User: What chemical problem does this site on the bacterial VapC45 PIN-like domain-containing protein pose for a nanobody?

Target: MRILLDECAPRPLKRELADYEVCTVVEMGWSGKKNGELLRLMSQEGFTILLTTDQNLRYQQNLQQAGVAVIVLVATSNKLSDLLPLMPDACSVLDKVSPGEVIEVGGS

Starting nanobody: EVQLVESGGGLVQAGESLRLSCAASGSISDFDMMGWYRQPPGKQREGVAAIYSERAIYYAESVKGRFAISKANAKNTVYLQMNSLRPEDTAVYYCKVKWSGTTYWGQGTQVTVSS

Model: The site combines helix and strand, with hydrophobic side chains among charged ones. A binder has to cover the greasy surface while giving nearby charges and backbone groups a partner or access to water. All structures and effects on binding here are computed, not measured. Numbering runs sequentially along each chain rather than by an antibody scheme, and every change is in the binder.

User: What happens to predicted binding with I57V and T103D? Binder I57, in CDR2, forms a backbone-to-backbone hydrogen bond with target E104, while T103, in CDR3, has no lasting contact.

Model: Predicted binding stays about level, so the starting design remains the current lead. V57 keeps the bond, which uses no side-chain atoms, and D103 also finds no steady partner.

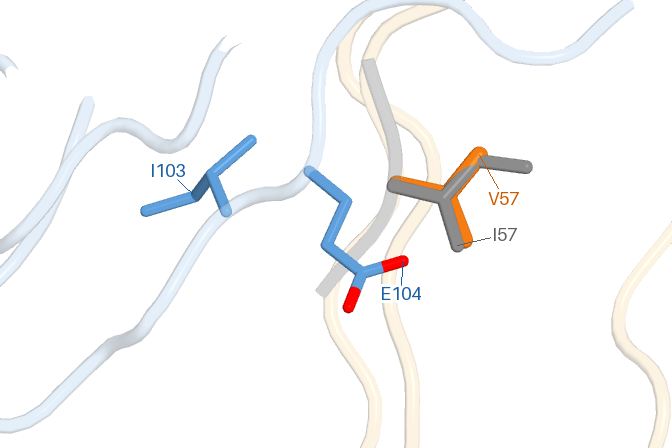
I57V is shown near target I103 and E104, with the old side chain gray, the new one orange and target residues blue. These views use one predicted model apiece and draw its polar contacts as dashes; a bond that most other predictions lack is treated as absent in the text.

User: Is D32Q with Y58F better, worse or a tie? D32, in CDR1, rests against target K96 and forms a salt bridge with it. Y58, in CDR2, lies against target E101 and V102.

Model: Far worse, by prediction, with no reliable bound arrangement. Glutamine lacks the bridging charge and phenylalanine lacks tyrosine's hydroxyl, but this pair alone cannot separate their effects.

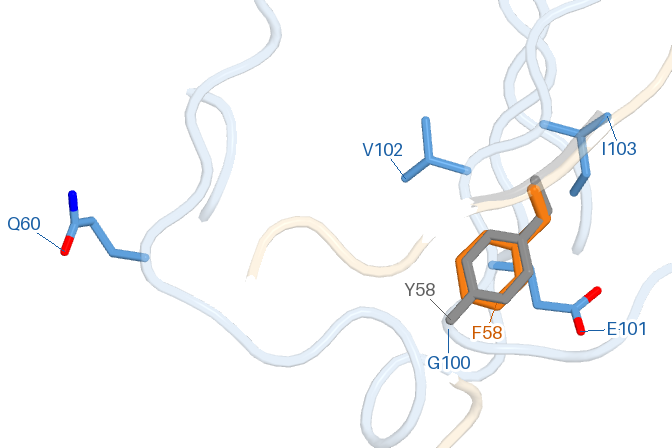
Y58F is shown with target Q60, G100, E101, V102 and I103.

User: Would D32T with Y52E be predicted to bind less well than the current lead? Binder D32 pairs with target K96. Y52, in CDR2, covers target V93, K96, V97 and I103 and hydrogen-bonds to E101.

Model: Yes, it is predicted to bind far less well, and its placement is uncertain. Losing the salt bridge and putting a carboxylate against hydrophobic residues near target E101 could both be costly.

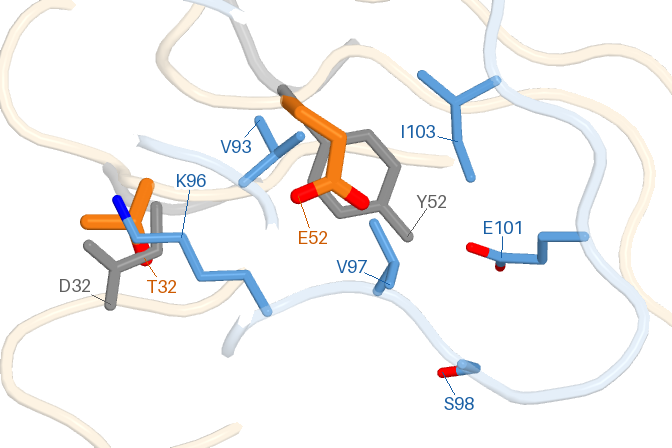
Y52E and D32T are laid onto the earlier design's pose, beside target V93, K96, V97, S98, E101 and I103.

User: What do R55K and K98Q do to modelled binding? R55, in CDR2, forms a salt bridge with target D89 and lies against G106, bonding backbone to backbone. K98, in CDR3, hydrogen-bonds to the backbone of target K96.

Model: Binding is expected to deteriorate, and no dependable complex emerges. Lysine keeps arginine's charge but not its reach or forked tip, while glutamine removes a charge. Either may matter.

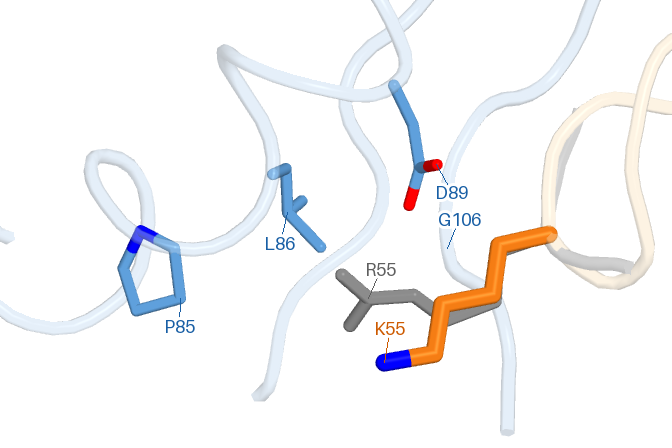
R55K is shown with target P85, L86, D89 and G106.

User: How would you tag R55K with Y58R: better, worse or tie? Binder R55 meets target D89 and G106, and binder Y58 meets target E101 and V102.

Model: Much worse in the prediction, with no trustworthy contacts to inspect. A flexible, charged arginine may substitute poorly for the aromatic ring, though R55K could share the blame.

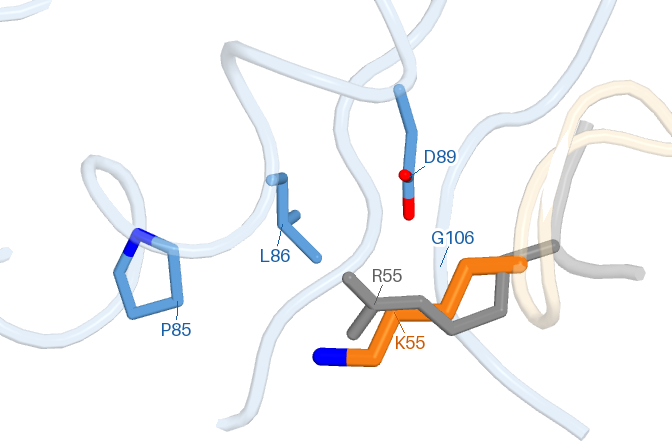
This variant's R55K appears beside target P85, L86, D89 and G106.

User: Would D32N with K98P be expected to weaken binding? Both original residues engage target K96, through its side chain and backbone respectively.

Model: Yes, predicted binding falls sharply, and the binder has no clear placement. Asparagine is uncharged, and proline cannot donate lysine's hydrogen bond and may distort CDR3.

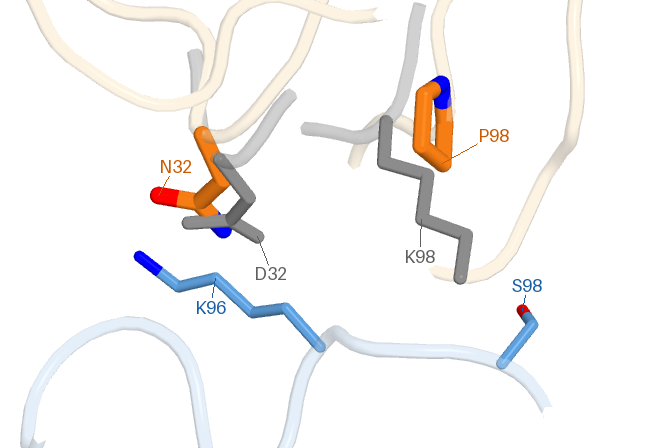
D32N and K98P are shown with target K96 and S98.

User: How does computed binding respond to S53D and I57M, both in CDR2? Binder S53 grazes target D89, and binder I57 bonds to the backbone of target E104.

Model: It is predicted to deteriorate greatly. The geometry is unresolved, but the new aspartate might repel target D89. An effect of methionine cannot be excluded.

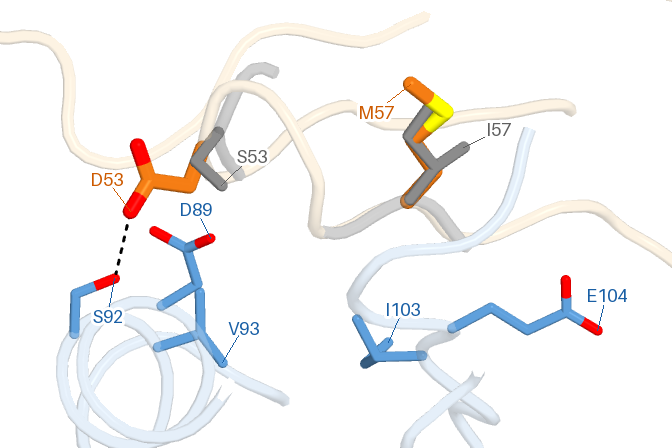
I57M and S53D are shown with target D89, S92, V93, I103 and E104.

User: Better, worse or tie for I57S with Y58H? Binder I57 pairs with the target backbone at E104, while binder Y58 leans on target E101 and V102.

Model: Worse, as computed. S57 retains the backbone bond. H58 touches target E101, V102 and I103 and hydrogen-bonds to the backbone of V102. These contacts do not explain the decline.

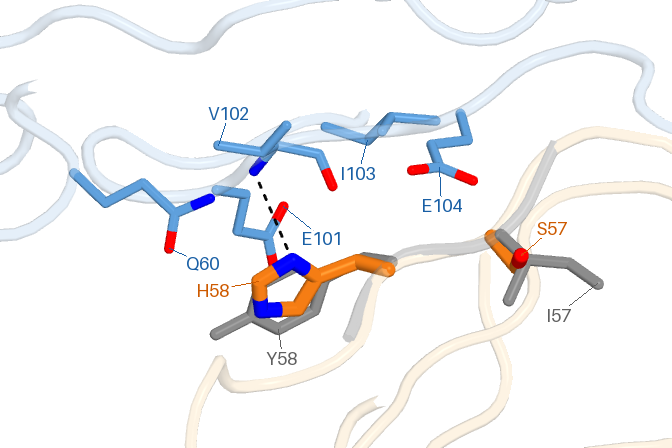
Y58H and I57S are shown with target Q60, E101, V102, I103 and E104.

User: Is Y52L with I57L expected to bind less well? Binder Y52 covers the target patch around V93 and I103 and bonds to E101, while binder I57 pairs with target E104.

Model: Yes, far less well by prediction, without a credible bound structure. Both leucines are hydrophobic, so shape or the loss of tyrosine's hydrogen bond may be responsible.

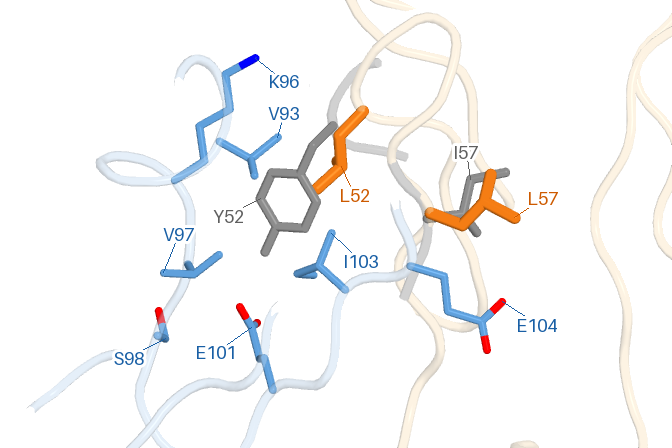
Y52L and I57L are shown with target V93, K96, V97, S98, E101, I103 and E104.

User: What happens with D30N and Y58F? D30, in CDR1, has no stable target contact, and binder Y58 rests on target E101 and V102.

Model: Binding is expected to stay level, leaving the starting design as the current lead. N30 makes no steady contact, and F58 rests on target E101. The hydroxyl looks dispensable, which points toward D32Q as the likelier problem in the earlier pairing with Y58F.

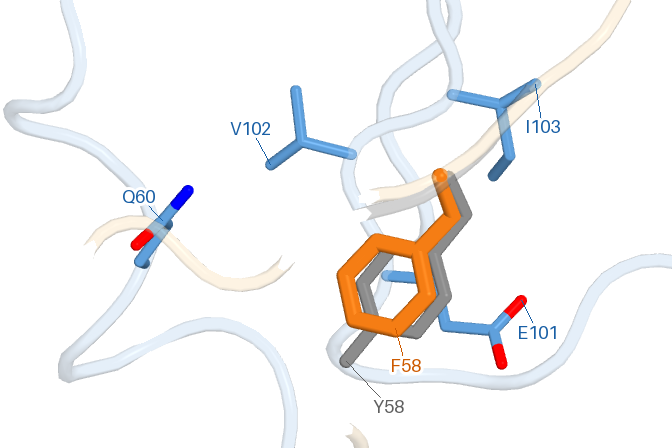
Y58F is shown with target Q60, E101, V102 and I103.

User: Is F31I in CDR1 with S100R in CDR3 better, worse or a tie? Neither original residue consistently touches the target.

Model: Far better, by prediction, and this variant becomes the current lead. Neither new residue has a steady target partner, so direct contacts offer no explanation. Altered loop shape or overall charge might contribute, but neither change can be credited alone.

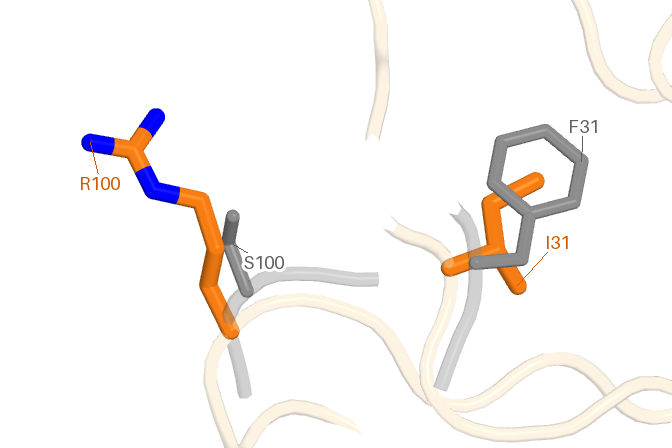
F31I and S100R are shown, with no target residue close enough to draw.

User: Is I31F with Y58F predicted to bind less well than this lead? Binder I31 has no lasting contact, while binder Y58 now touches target E101, V102 and I103.

Model: Yes, modelled binding is weaker, so neither change is kept. F31 remains without a partner, and F58 keeps target E101 and V102 but loses I103. Given the earlier tie involving Y58F, undoing F31I may be the cost, though it is not isolated.

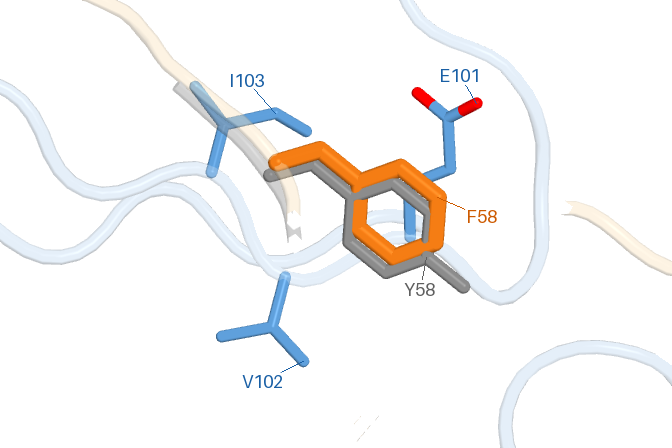
Y58F is shown with target E101, V102 and I103.

User: What do Y52I and I57K do to modelled binding? Binder Y52 still covers target V93, K96, V97 and I103 and bonds to E101. Binder I57 holds the backbone of target E104.

Model: Predicted binding improves, and both changes join the current lead. I52 touches target V93, K96 and I103, giving up V97 and the E101 bond, while K57 keeps the backbone pairing. Binder M33 now settles against target V97, E101 and I103. Elsewhere, binder D32 loses its salt bridge, and binder Y37 and Y58 lose their contacts with target E101. A smaller residue at 52 may let M33 fit closely enough to outweigh those losses, although K57 could also help near the acidic strand.

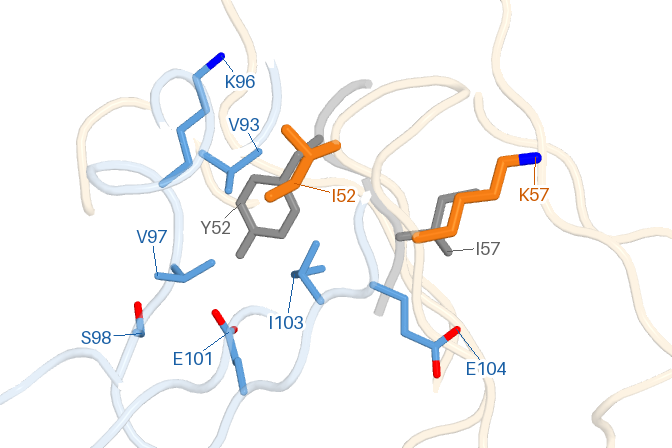
Y52I and I57K are shown with target V93, K96, V97, S98, E101, I103 and E104.

User: Better, worse or tie for D32Y with K96A? Binder D32 still touches target K96. The binder's own K96, in CDR3, forms a salt bridge with target E101.

Model: Far worse in the prediction, with no reliable placement. Alanine cannot pair with target E101, and tyrosine may crowd the interface, so either could contribute.

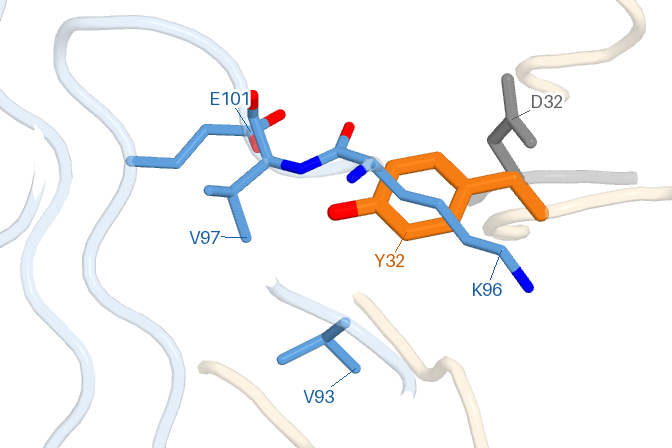
D32Y is shown with target V93, K96, V97 and E101.

User: Would I52V with R55L be predicted to weaken binding? Binder I52 touches target V93, K96 and I103. Binder R55 lies against target D89, forms a salt bridge with it and bonds to the backbone of G106.

Model: Yes, weaker binding is expected. V52 no longer reaches target K96. L55 keeps the D89 contact and backbone bond but loses the salt bridge. Shorter reach and lost charge pairing are both plausible causes.

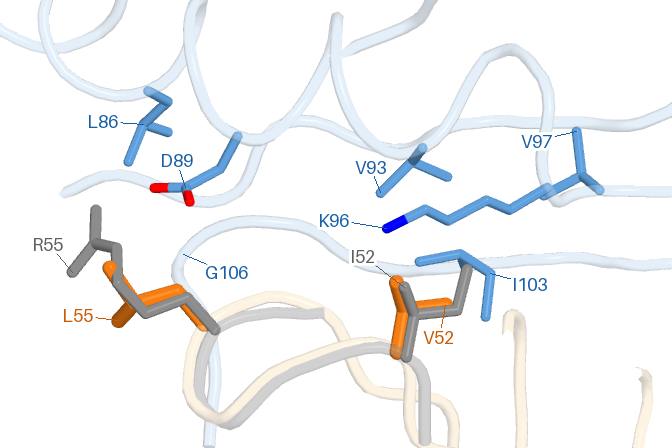
R55L and I52V are shown with target L86, D89, V93, K96, V97, I103 and G106.

User: How does predicted binding respond to Y58E and K98N? Binder Y58 lies on target V102 and I103. Binder K98 now hydrogen-bonds to target S98 and the K96 backbone, and forms a salt bridge with E101.

Model: Computed binding deteriorates greatly. E58 keeps both contacts but brings negative charge close to target E104, while N98 offers only a hydrogen bond to target E101. Repulsion and lost charge pairing probably make a poor match for this acidic strand.

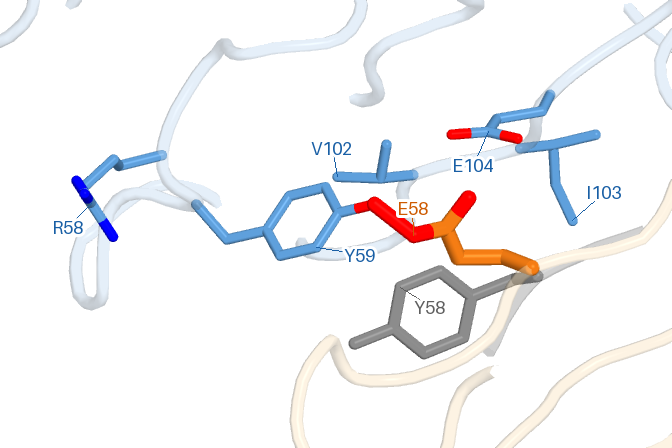
Y58E is shown with target R58, Y59, V102, I103 and E104.

User: How would you tag A50V with Y58F: better, worse or tie? A50, in CDR2, has no persistent contact, and binder Y58 sits against target V102 and I103.

Model: Better, by prediction, making this the current lead. V50 brushes target V102 and I103, while F58 now nestles against target L57, Q60, V102 and E104. Earlier variants containing Y58F show no gain, so any benefit from the ring probably depends on its surroundings, perhaps including V50.

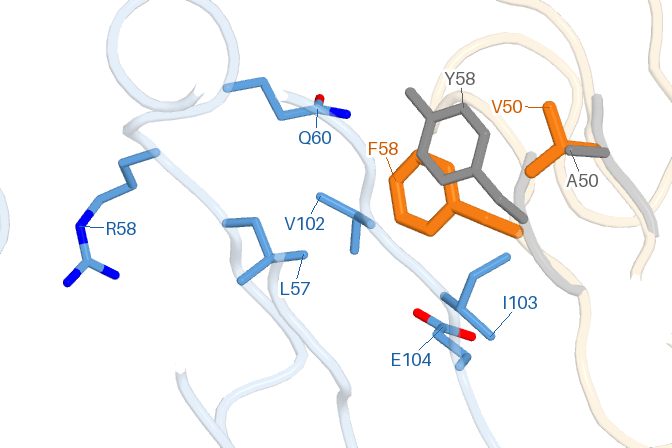
Y58F and A50V are shown with target L57, R58, Q60, V102, I103 and E104.

User: Which design is best overall, and what does this target want from a binder?

Model: The best carries F31I, A50V, Y52I, I57K, Y58F and S100R. It is predicted to bind far better than the start, with a confidently modelled interface.

Final nanobody: EVQLVESGGGLVQAGESLRLSCAASGSISDIDMMGWYRQPPGKQREGVAVIISERAKFYAESVKGRFAISKANAKNTVYLQMNSLRPEDTAVYYCKVKWRGTTYWGQGTQVTVSS

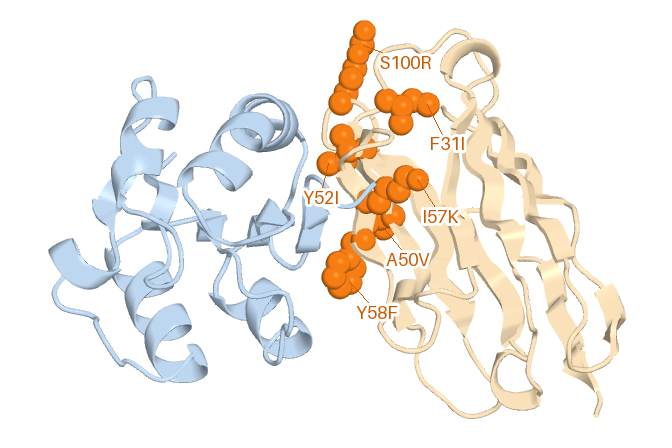
The whole final complex shows the target in pale blue and the binder in pale orange, with side chains that differ from the start as orange spheres.

The predictions favor a hydrophobic center: binder I52 against target V93, K96 and I103, binder M33 against target E101 and I103, and an aromatic ring at binder 58 against target L57, Q60, V102 and E104, with V50 alongside. Backbone bonds join binder 55 and 57 to target G106 and E104, and survive several side-chain substitutions.

Around that center, they favor positive side chains facing the target's acids: binder R55 with D89, K64 with E104, and K96 and K98 with E101. Binder D32 is worth keeping against target K96, since every variant replacing it fares far worse. Binder I31 and R100 are favored together despite lacking steady contacts.

The predictions argue against acids at binder 52, 53 or 58, against removing those positive charges, and against treating similar hydrophobic residues as interchangeable. Because the changes come in pairs, each single-position preference remains an inference.